# Reading a nanobody interface, one swap at a time

The surface covered here is mostly greasy: aromatic and aliphatic side chains from helices and loops, with a few polar groups among them. It belongs to a ComF family protein from Flammeovirga, and the binder is a nanobody, a single antibody domain that makes most of its contacts through three loops, CDR1, CDR2 and CDR3.

Target sequence: MLTLSKVFNSICYTIFPPTCLHCEELLRSGEEYLYFSCYAELPLNNGSWISPQQNNIRDRLDQEVNMATSLFFYTSDNIVQSLIHHLKYKDLPKIGAWMVDHFVFPCDSIYSKSIDLITSIPLHPKKQKQRGYNQLDKFCERLSKRWDVQYDPEVLIRKKHSTSQTKKSKIERLKSLEGVFEINASKRKNIQKKHILIIDDVITTGSTIKSVTYLLKEGGVNDVSILSMSVVF

Starting binder sequence: QVQLQESGGGLVQAGGSLRLSCAASGSIFSYMIIGWYRQAPGKQREFVAISYFGHQFSAGSVKGRFTISRDNAKNTVYLQMNSLEPEDTAVYYCNVRLGINRYWGQGTQVTVSA

Predicted starting complex, target first:
Amino acid sequence: MLTLSKVFNSICYTIFPPTCLHCEELLRSGEEYLYFSCYAELPLNNGSWISPQQNNIRDRLDQEVNMATSLFFYTSDNIVQSLIHHLKYKDLPKIGAWMVDHFVFPCDSIYSKSIDLITSIPLHPKKQKQRGYNQLDKFCERLSKRWDVQYDPEVLIRKKHSTSQTKKSKIERLKSLEGVFEINASKRKNIQKKHILIIDDVITTGSTIKSVTYLLKEGGVNDVSILSMSVVF
Amino acid sequence: QVQLQESGGGLVQAGGSLRLSCAASGSIFSYMIIGWYRQAPGKQREFVAISYFGHQFSAGSVKGRFTISRDNAKNTVYLQMNSLEPEDTAVYYCNVRLGINRYWGQGTQVTVSA
């Protein structure tokens, strides 16, 4: 006997069939987000999984992190750009959990027994309002469940500005790039002597990760590692 | 460098089966992303199947008929092809991805007669 839900879904697929986020081909049963050819051609950064302590990501970070890995290479107009764009701007936060389910298992032996705490780069409050979610949350929540490691998105917060923005000097505004983040005071005790894994969506120059790594180490963290969805190649 | 050797091609009648093998050199075989592609005369090369860290995925055109599998002890990936059709006739290539590098085998001919 057909259920009303199955009849409704069949009608919806006829009128509004799901398509690949990259090539726009119609998706078949069992395909999520990507058509099979796009899925097969995902630019996986499996080299970083083989050598998490000796790779180009860690070099870009001036060897300041313990281990550095990414799932994908990011380039202009590639499949990964399409995934990240939809994650950020098209109300598809579940792409993050899908990435964990499909691509993170090579990192299990790297991180599951060595990481004490997972945290993410905090989203600017304006972007949080615009999107209605932090694009990293579903990814981090699924990692936390997978590895049985605490996820705390509030370890890092964006610095509050001075009591008046109109009094901030031009020099202070130029310096604020390195002073964008601070450790949440309520979390300082919990991070002491821990190995923290930072999650980010795209590593470009690595300047954000270096800044945050410095803060965490000055705050008493023992080790910092990074897992990103992608790295610009 | 990674070297690839495909084998197991040949002539088979429609409805029949073949198993292709791809032997890959290298001590880090379990980290390799290994796939099968095919190219029929006058056509562009197309994806067939991929083996990726406990995942197996096949193109829609061969789903349910072709199965990829991996034997890490023998450094070998297999493509089991069942219910073969004349349109499956092509040169089949093994492809390995490791980091940014891609490696291709020489190919093995599969011919399916009506």

Numbering simply runs along each chain as shown. On the target, Phe36, Tyr39, Trp49, Ile50, Phe103, Phe105 and Pro106 supply much of the greasy surface, while Glu41 adds a negative charge. In the starting model, the binder's CDR2 covers much of the aromatic area, and its Arg102 in CDR3 forms a salt bridge with Glu41.

The structures are models, and each effect reported below is computed from how a model rates the interface, not measured. Each candidate is compared with the reference, the best design so far, and replaces it only when predicted to be better.

## F53Y and F57H

Problem: Two CDR2 phenylalanines change. Phe53 sits against the target's Trp49, Phe105 and Pro106, and Phe57 against its Phe36 and Tyr39. What happens when F53Y adds a hydroxyl and F57H brings in a smaller, more polar ring?

Solution: The candidate is a poorer predicted binder, so the reference stays. The model gives no reliable placement for the new side chains. Histidine's polarity may suit the greasy Phe36 and Tyr39 less well, but the two swaps are not separated.

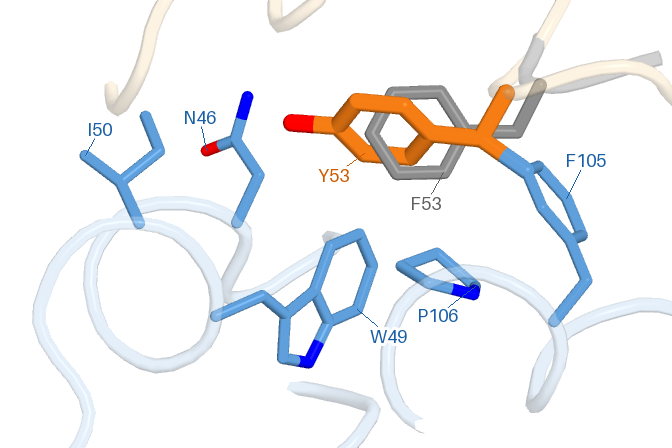
Close-up of F53Y near the target's Trp49, Phe105 and Pro106, with the old side chain in gray, the new one in orange and target residues in blue. Here and below, any dashes link polar atoms that lie close in one sampled model; some don't hold up in repeat predictions, and the text doesn't count them.

## F53L and F57H

Problem: The same two positions change, with F57H again but F53L in place of tyrosine. Can a branched aliphatic chain do the work of Phe53's ring against the target's Trp49, Phe105 and Pro106?

Solution: Predicted affinity falls sharply, and the reference is kept. Again the new contacts cannot be read with confidence. Leucine is greasy but lacks an aromatic face, which may matter beside Trp49 and Phe105.

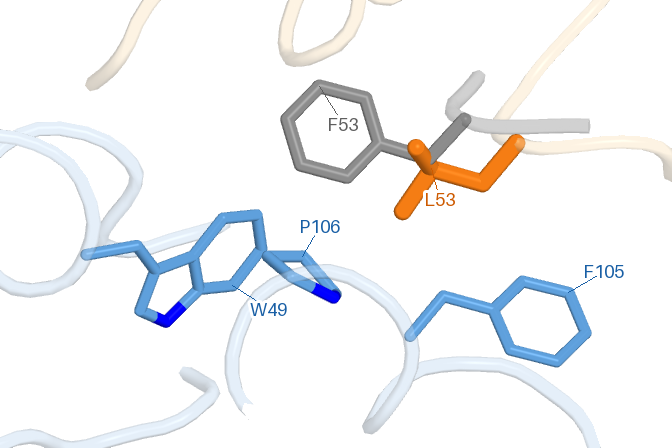
Close-up of F53L beside the target's Trp49, Phe105 and Pro106.

## Y52L, G54W and F57N

Problem: Here CDR2 is rearranged. Tyr52 touches the target's Leu44, Trp49, Phe103 and Phe105, and its side chain hydrogen-bonds to the backbone of Phe103. Gly54 only grazes Phe105, and Phe57 covers Phe36 and Tyr39. Can Y52L, G54W and F57N together hold this surface?

Solution: Predicted affinity is about unchanged, so the reference stays. Leu52 now meets only Tyr39, and Asn57 just skims Phe36 and Tyr39. Trp54, however, spreads over His102, Phe103, Phe105 and Pro106, and its side chain bonds to the backbone of His102. That large new contact may offset the losses.

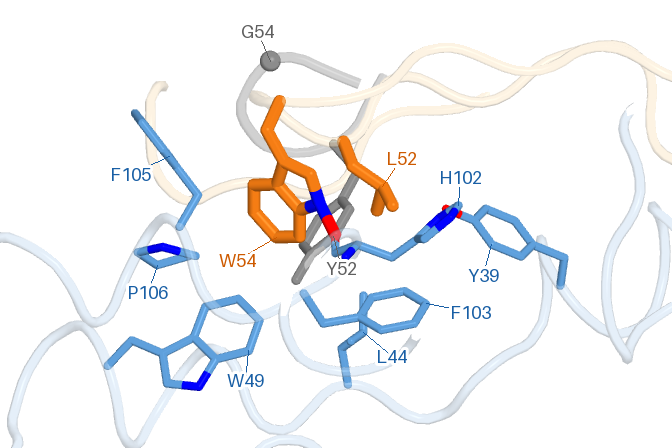
Close-up of Y52L and G54W among the target's Tyr39, Trp49, His102, Phe103, Phe105 and Pro106.

## F53L, F57P and L98D

Problem: F53L and F57P alter the two CDR2 phenylalanines, which still sit on Trp49, Phe105 and Pro106 and on Phe36 and Tyr39. In CDR3, L98D puts a negative charge where Leu98 rests on the target's Ile50. How does the interface respond?

Solution: The candidate is predicted to impair binding severely, and the reference does not change. No dependable contacts emerge for the three new residues. Placing a charged aspartate near greasy Ile50 is a plausible part of the trouble, though the swaps cannot be told apart.

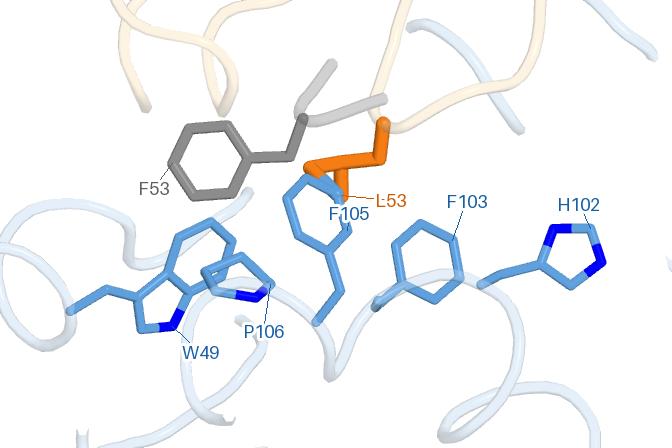
Close-up of F53L near the target's Trp49, Phe103, Phe105 and Pro106.

## M32L

Problem: Met32 in CDR1 lies at the margin, only brushing the target's Asn46. Does M32L, a change from one greasy side chain to another, matter there?

Solution: It is a better predicted binder, and with a single swap the gain belongs to M32L. This becomes the new reference. Leu32 still only brushes Asn46, while the binder's Tyr52 and His55 lose their contacts with Phe105. The contacts do not explain the gain.

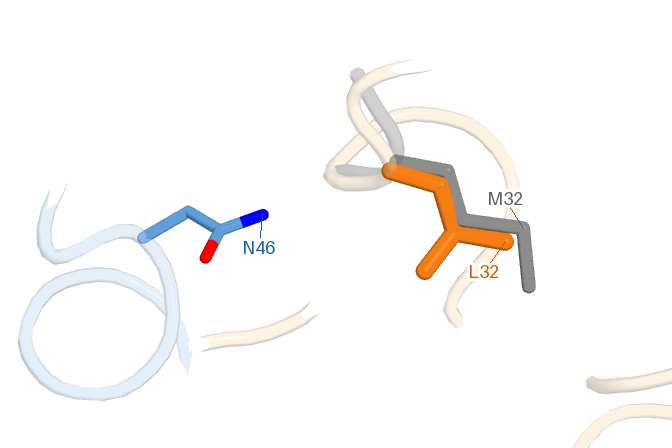
Close-up of M32L beside the target's Asn46.

## I28F, R97K and L98Y

Problem: Ile28 in CDR1 sits on the target's Ile50, which Leu98 in CDR3 only grazes, along with Asn46. Arg97 reaches the backbone of Ala40 and Leu42 with its side chain and bonds to Asn46 through its own backbone. What do I28F, R97K and L98Y do together?

Solution: The trio is expected to enhance affinity and is carried forward as the reference. Phe28 stays on Ile50, Lys97 rests against Glu41 and Leu42, and Tyr98 makes fuller contact with Asn46 and Ile50. Tyr98's larger aromatic surface may help, though its share of the gain is unknown.

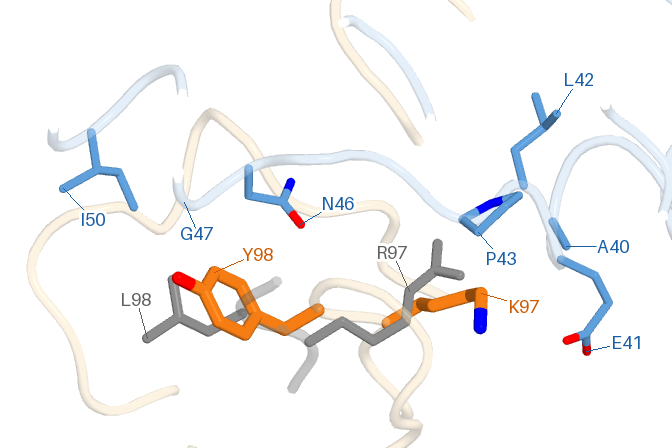
Close-up of R97K and L98Y near the target's Ala40, Glu41, Leu42, Asn46 and Ile50.

## S30P, Y52W and I100H

Problem: Ser30 in CDR1 skims the target's Phe105. Tyr52 in CDR2 covers Tyr39, Leu44, Phe103 and Phe105, and Ile100 in CDR3 sits on Phe233. Do S30P, Y52W and I100H fit the same surface?

Solution: Predicted affinity drops by a large margin, leaving the reference in place. Trp52 keeps Tyr39, Leu44 and Phe103 but not Phe105. His100 touches both Phe73 and Phe233, while Pro30 has no lasting contact. With so many contacts retained, the model's contacts do not account for the size of the drop.

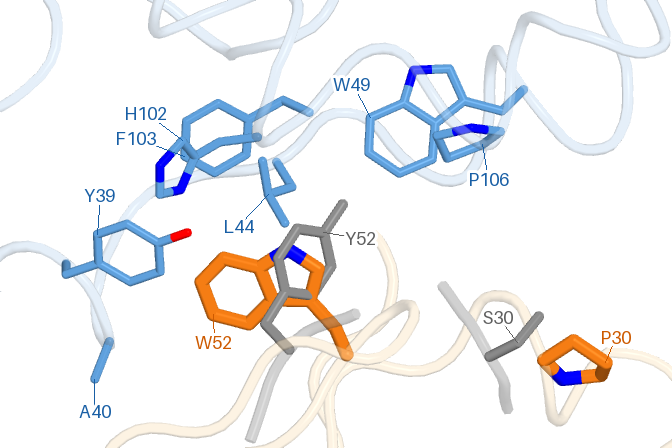
Close-up of Y52W and S30P near the target's Tyr39, Leu44, Trp49 and Phe103.

## F57K, S58Y and Y98D

Problem: Phe57 now touches the target's Glu31, Phe36 and Tyr39. Next to it, Ser58 bonds through its backbone to Arg28, and in CDR3 Tyr98 lies on Asn46 and Ile50. Can F57K, S58Y and Y98D preserve these contacts?

Solution: This candidate is a poorer predicted binder, and the reference holds. Lys57 still lies along Phe36 and Tyr39, and Tyr58 keeps the backbone bond to Arg28, but Asp98 has no stable contact with the target. Losing Tyr98's ring from Asn46 and Ile50 is a likely contributor.

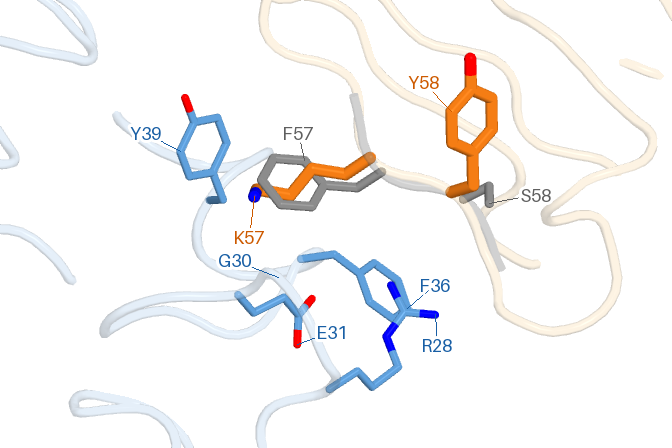
Close-up of F57K and S58Y around the target's Arg28, Glu31, Phe36 and Tyr39.

## F28Y, K97V and R102K

Problem: Phe28 rests on the target's Ile50, and Lys97 on Glu41 and Leu42. Arg102 forms a salt bridge with Glu41, and its side chain also bonds to the backbone of Ala40. How do F28Y, K97V and R102K change this edge?

Solution: The combination is expected to reduce affinity, so it is not adopted. Tyr28 remains on Ile50, and Lys102 keeps the salt bridge but not the bond to Ala40. Val97 still touches Glu41 but loses Leu42. Removing a positive charge beside Glu41 may be one cause.

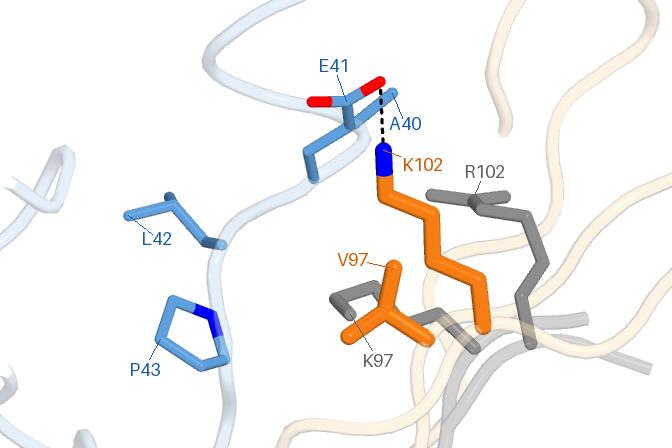
Close-up of K97V and R102K near the target's Ala40, Glu41 and Leu42.

## Y31K, K97H and R102N

Problem: Tyr31 in CDR1 nestles among the target's Trp49, Ile50, Phe105 and Pro106, and its backbone bonds to Asn46. Lys97 and Arg102 still face Glu41, with Lys97 also on Leu42 and Arg102 bonded to the backbone of Ala40. What follows from Y31K, K97H and R102N?

Solution: Binding is predicted to be much weaker, and the reference remains. The new side chains have no trustworthy placement. Lysine brings a charge and no ring to Tyr31's greasy surroundings, a plausible but unisolated cause.

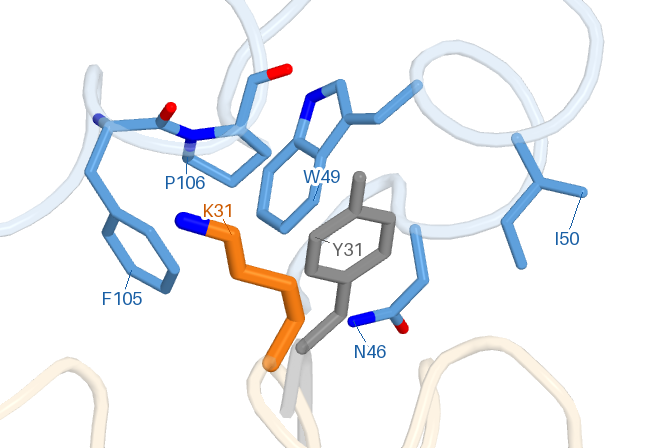
Close-up of Y31K, laid onto the earlier design's pose, near the target's Asn46, Trp49, Ile50, Phe105 and Pro106.

## I34A, F57Y and I100L

Problem: Ile34 in CDR1 has no lasting contact with the target. Phe57 covers Glu31, Phe36 and Tyr39, and Ile100 sits on Phe233. What is the effect of I34A, F57Y and I100L?

Solution: The candidate is a better predicted binder and becomes the reference. Tyr57 keeps all three of Phe57's partners, Leu100 touches Phe73 as well as Phe233, and Ala34 remains out of contact. Leucine keeps position 100 greasy beside two phenylalanines, which may help, but the gain belongs to the group.

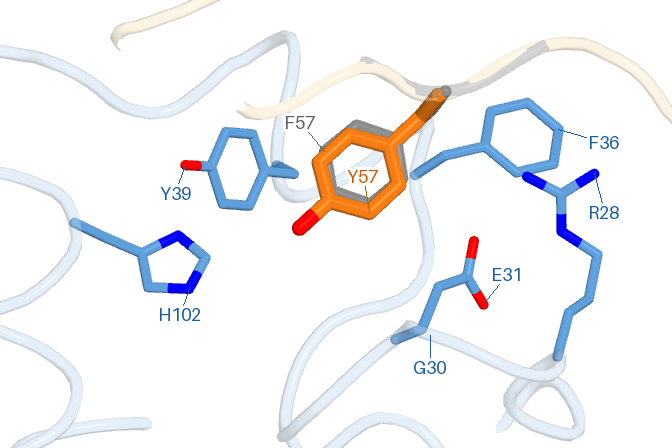
Close-up of F57Y near the target's Glu31, Phe36 and Tyr39.

## F53Y and G54E

Problem: F53Y returns, now with G54E beside it and Tyr57 nearby. In the current model Phe53 touches only the target's Phe105, and Gly54 has no lasting contact. Does the pair change the interface?

Solution: Predicted affinity rises, and the pair joins the reference. Tyr53 stays on Phe105 and gains a hydrogen bond to Arg146, while Glu54 makes no steady contact. The new bond may contribute, though G54E's part is unresolved.

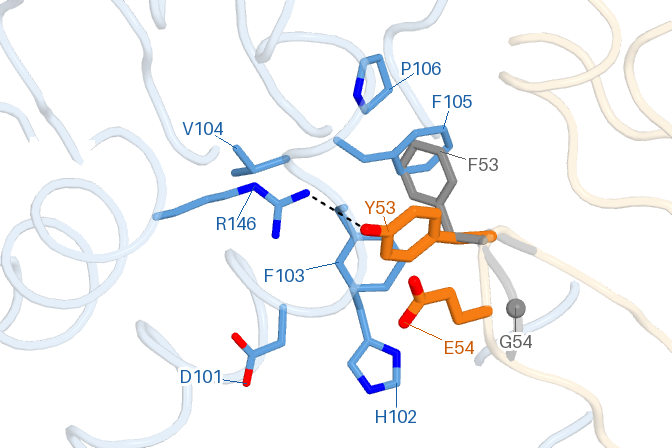
Close-up of F53Y and G54E near the target's His102, Phe105 and Arg146.

## F28S, S30T and G99A

Problem: Phe28 sits on the target's Ile50, Ser30 skims Phe105, and Gly99 bonds to Asn46 through its backbone. How much depends on these residues when F28S, S30T and G99A arrive together?

Solution: The trio is predicted to impair binding, and the reference is retained. Ala99 keeps the backbone bond and adds Phe73, and Thr30 still skims Phe105, but Ser28 loses Ile50. Serine is small and polar, so that lost greasy contact may be part of the reason.

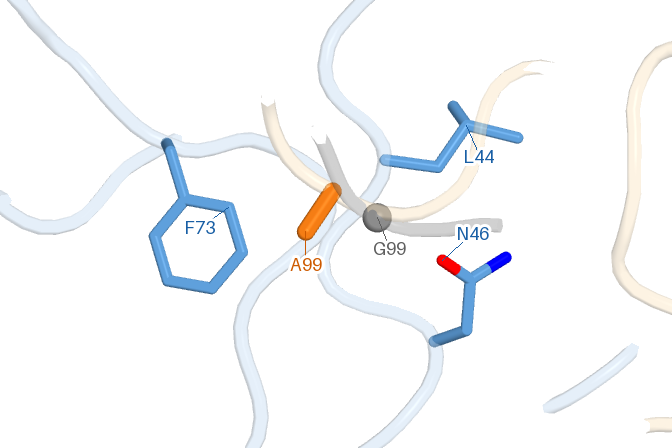
Close-up of G99A near the target's Leu44, Asn46 and Phe73.

## Y53H and R102G

Problem: Tyr53 touches the target's Phe105 and bonds to Arg146. Arg102 pairs with Glu41 and bonds to the backbone of Ala40. Are these polar links needed once Y53H and R102G replace both residues?

Solution: Predicted affinity is about level, so the reference stands. His53 keeps Phe105 but loses Arg146, and Gly102 contacts nothing steadily. Lys97 now forms a salt bridge with Glu41, which may compensate for the loss of Arg102.

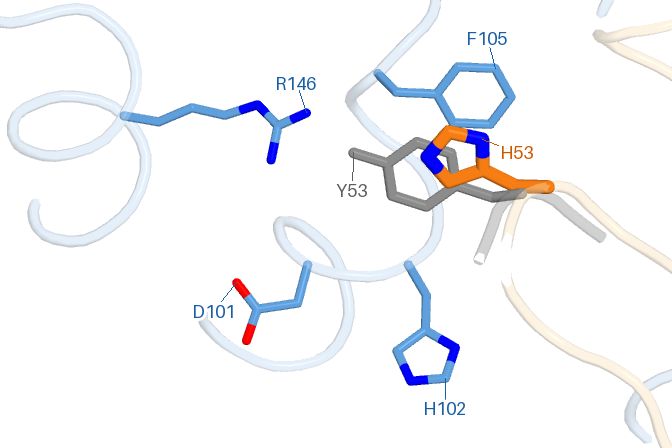
Close-up of Y53H near the target's His102, Phe105 and Arg146.

## The final design

The last reference is the overall best, and it is a far better predicted binder than the starting design. It carries I28F, M32L, I34A, F53Y, G54E, F57Y, R97K, L98Y and I100L.

Final binder sequence: QVQLQESGGGLVQAGGSLRLSCAASGSFFSYLIAGWYRQAPGKQREFVAISYYEHQYSAGSVKGRFTISRDNAKNTVYLQMNSLEPEDTAVYYCNVKYGLNRYWGQGTQVTVSA

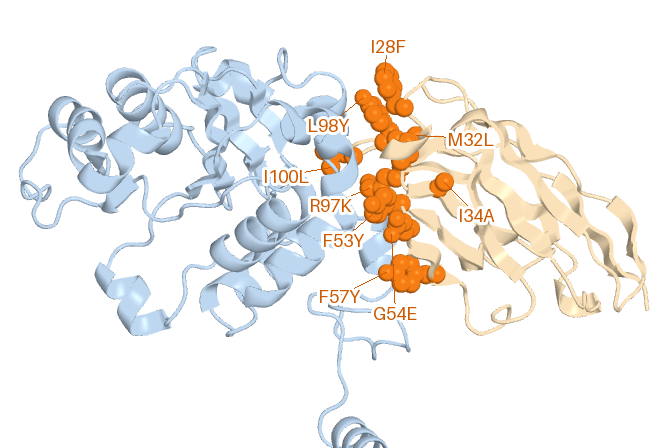
The whole final complex, with the target in pale blue, the binder in pale orange and the side chains that differ from the start as orange spheres.

## What this target wants from a binder

The predictions favor a broad, largely aromatic surface with a few well-placed polar groups. In CDR1, Tyr31 sits among Trp49, Ile50 and Pro106, and the one candidate with lysine there fares far worse. Phe28 suits Ile50; tyrosine and serine appear there only in poorer groups. Leu32 is the one swap shown to help by itself, for reasons the contacts leave open.

In CDR2, position 57 favors an aromatic ring over Phe36 and Tyr39. Histidine, proline and lysine all appear there in poorer candidates, while asparagine breaks even alongside Trp54. Position 53 also seems to favor a ring near Phe105: both candidates with leucine do far worse, whereas histidine is tolerated. Tyrosine there loses beside His57 but gains beside Glu54 and Tyr57, so context matters. Tyr52 looks like a sound choice, since tryptophan appears in a much poorer group, though leucine breaks even with Trp54's help.

In CDR3, Tyr98 suits Asn46 and Ile50, and aspartate is best avoided, as both groups containing it do worse. Position 100 favors a greasy side chain near Phe73 and Phe233; histidine's one group does far worse. A positive charge should face Glu41. Lys97 fits that role, while valine and histidine there accompany losses. Arg102 adds a second positive charge but may be dispensable when Lys97 is present.

Most of these swaps were made in groups, so these are leanings to test one at a time.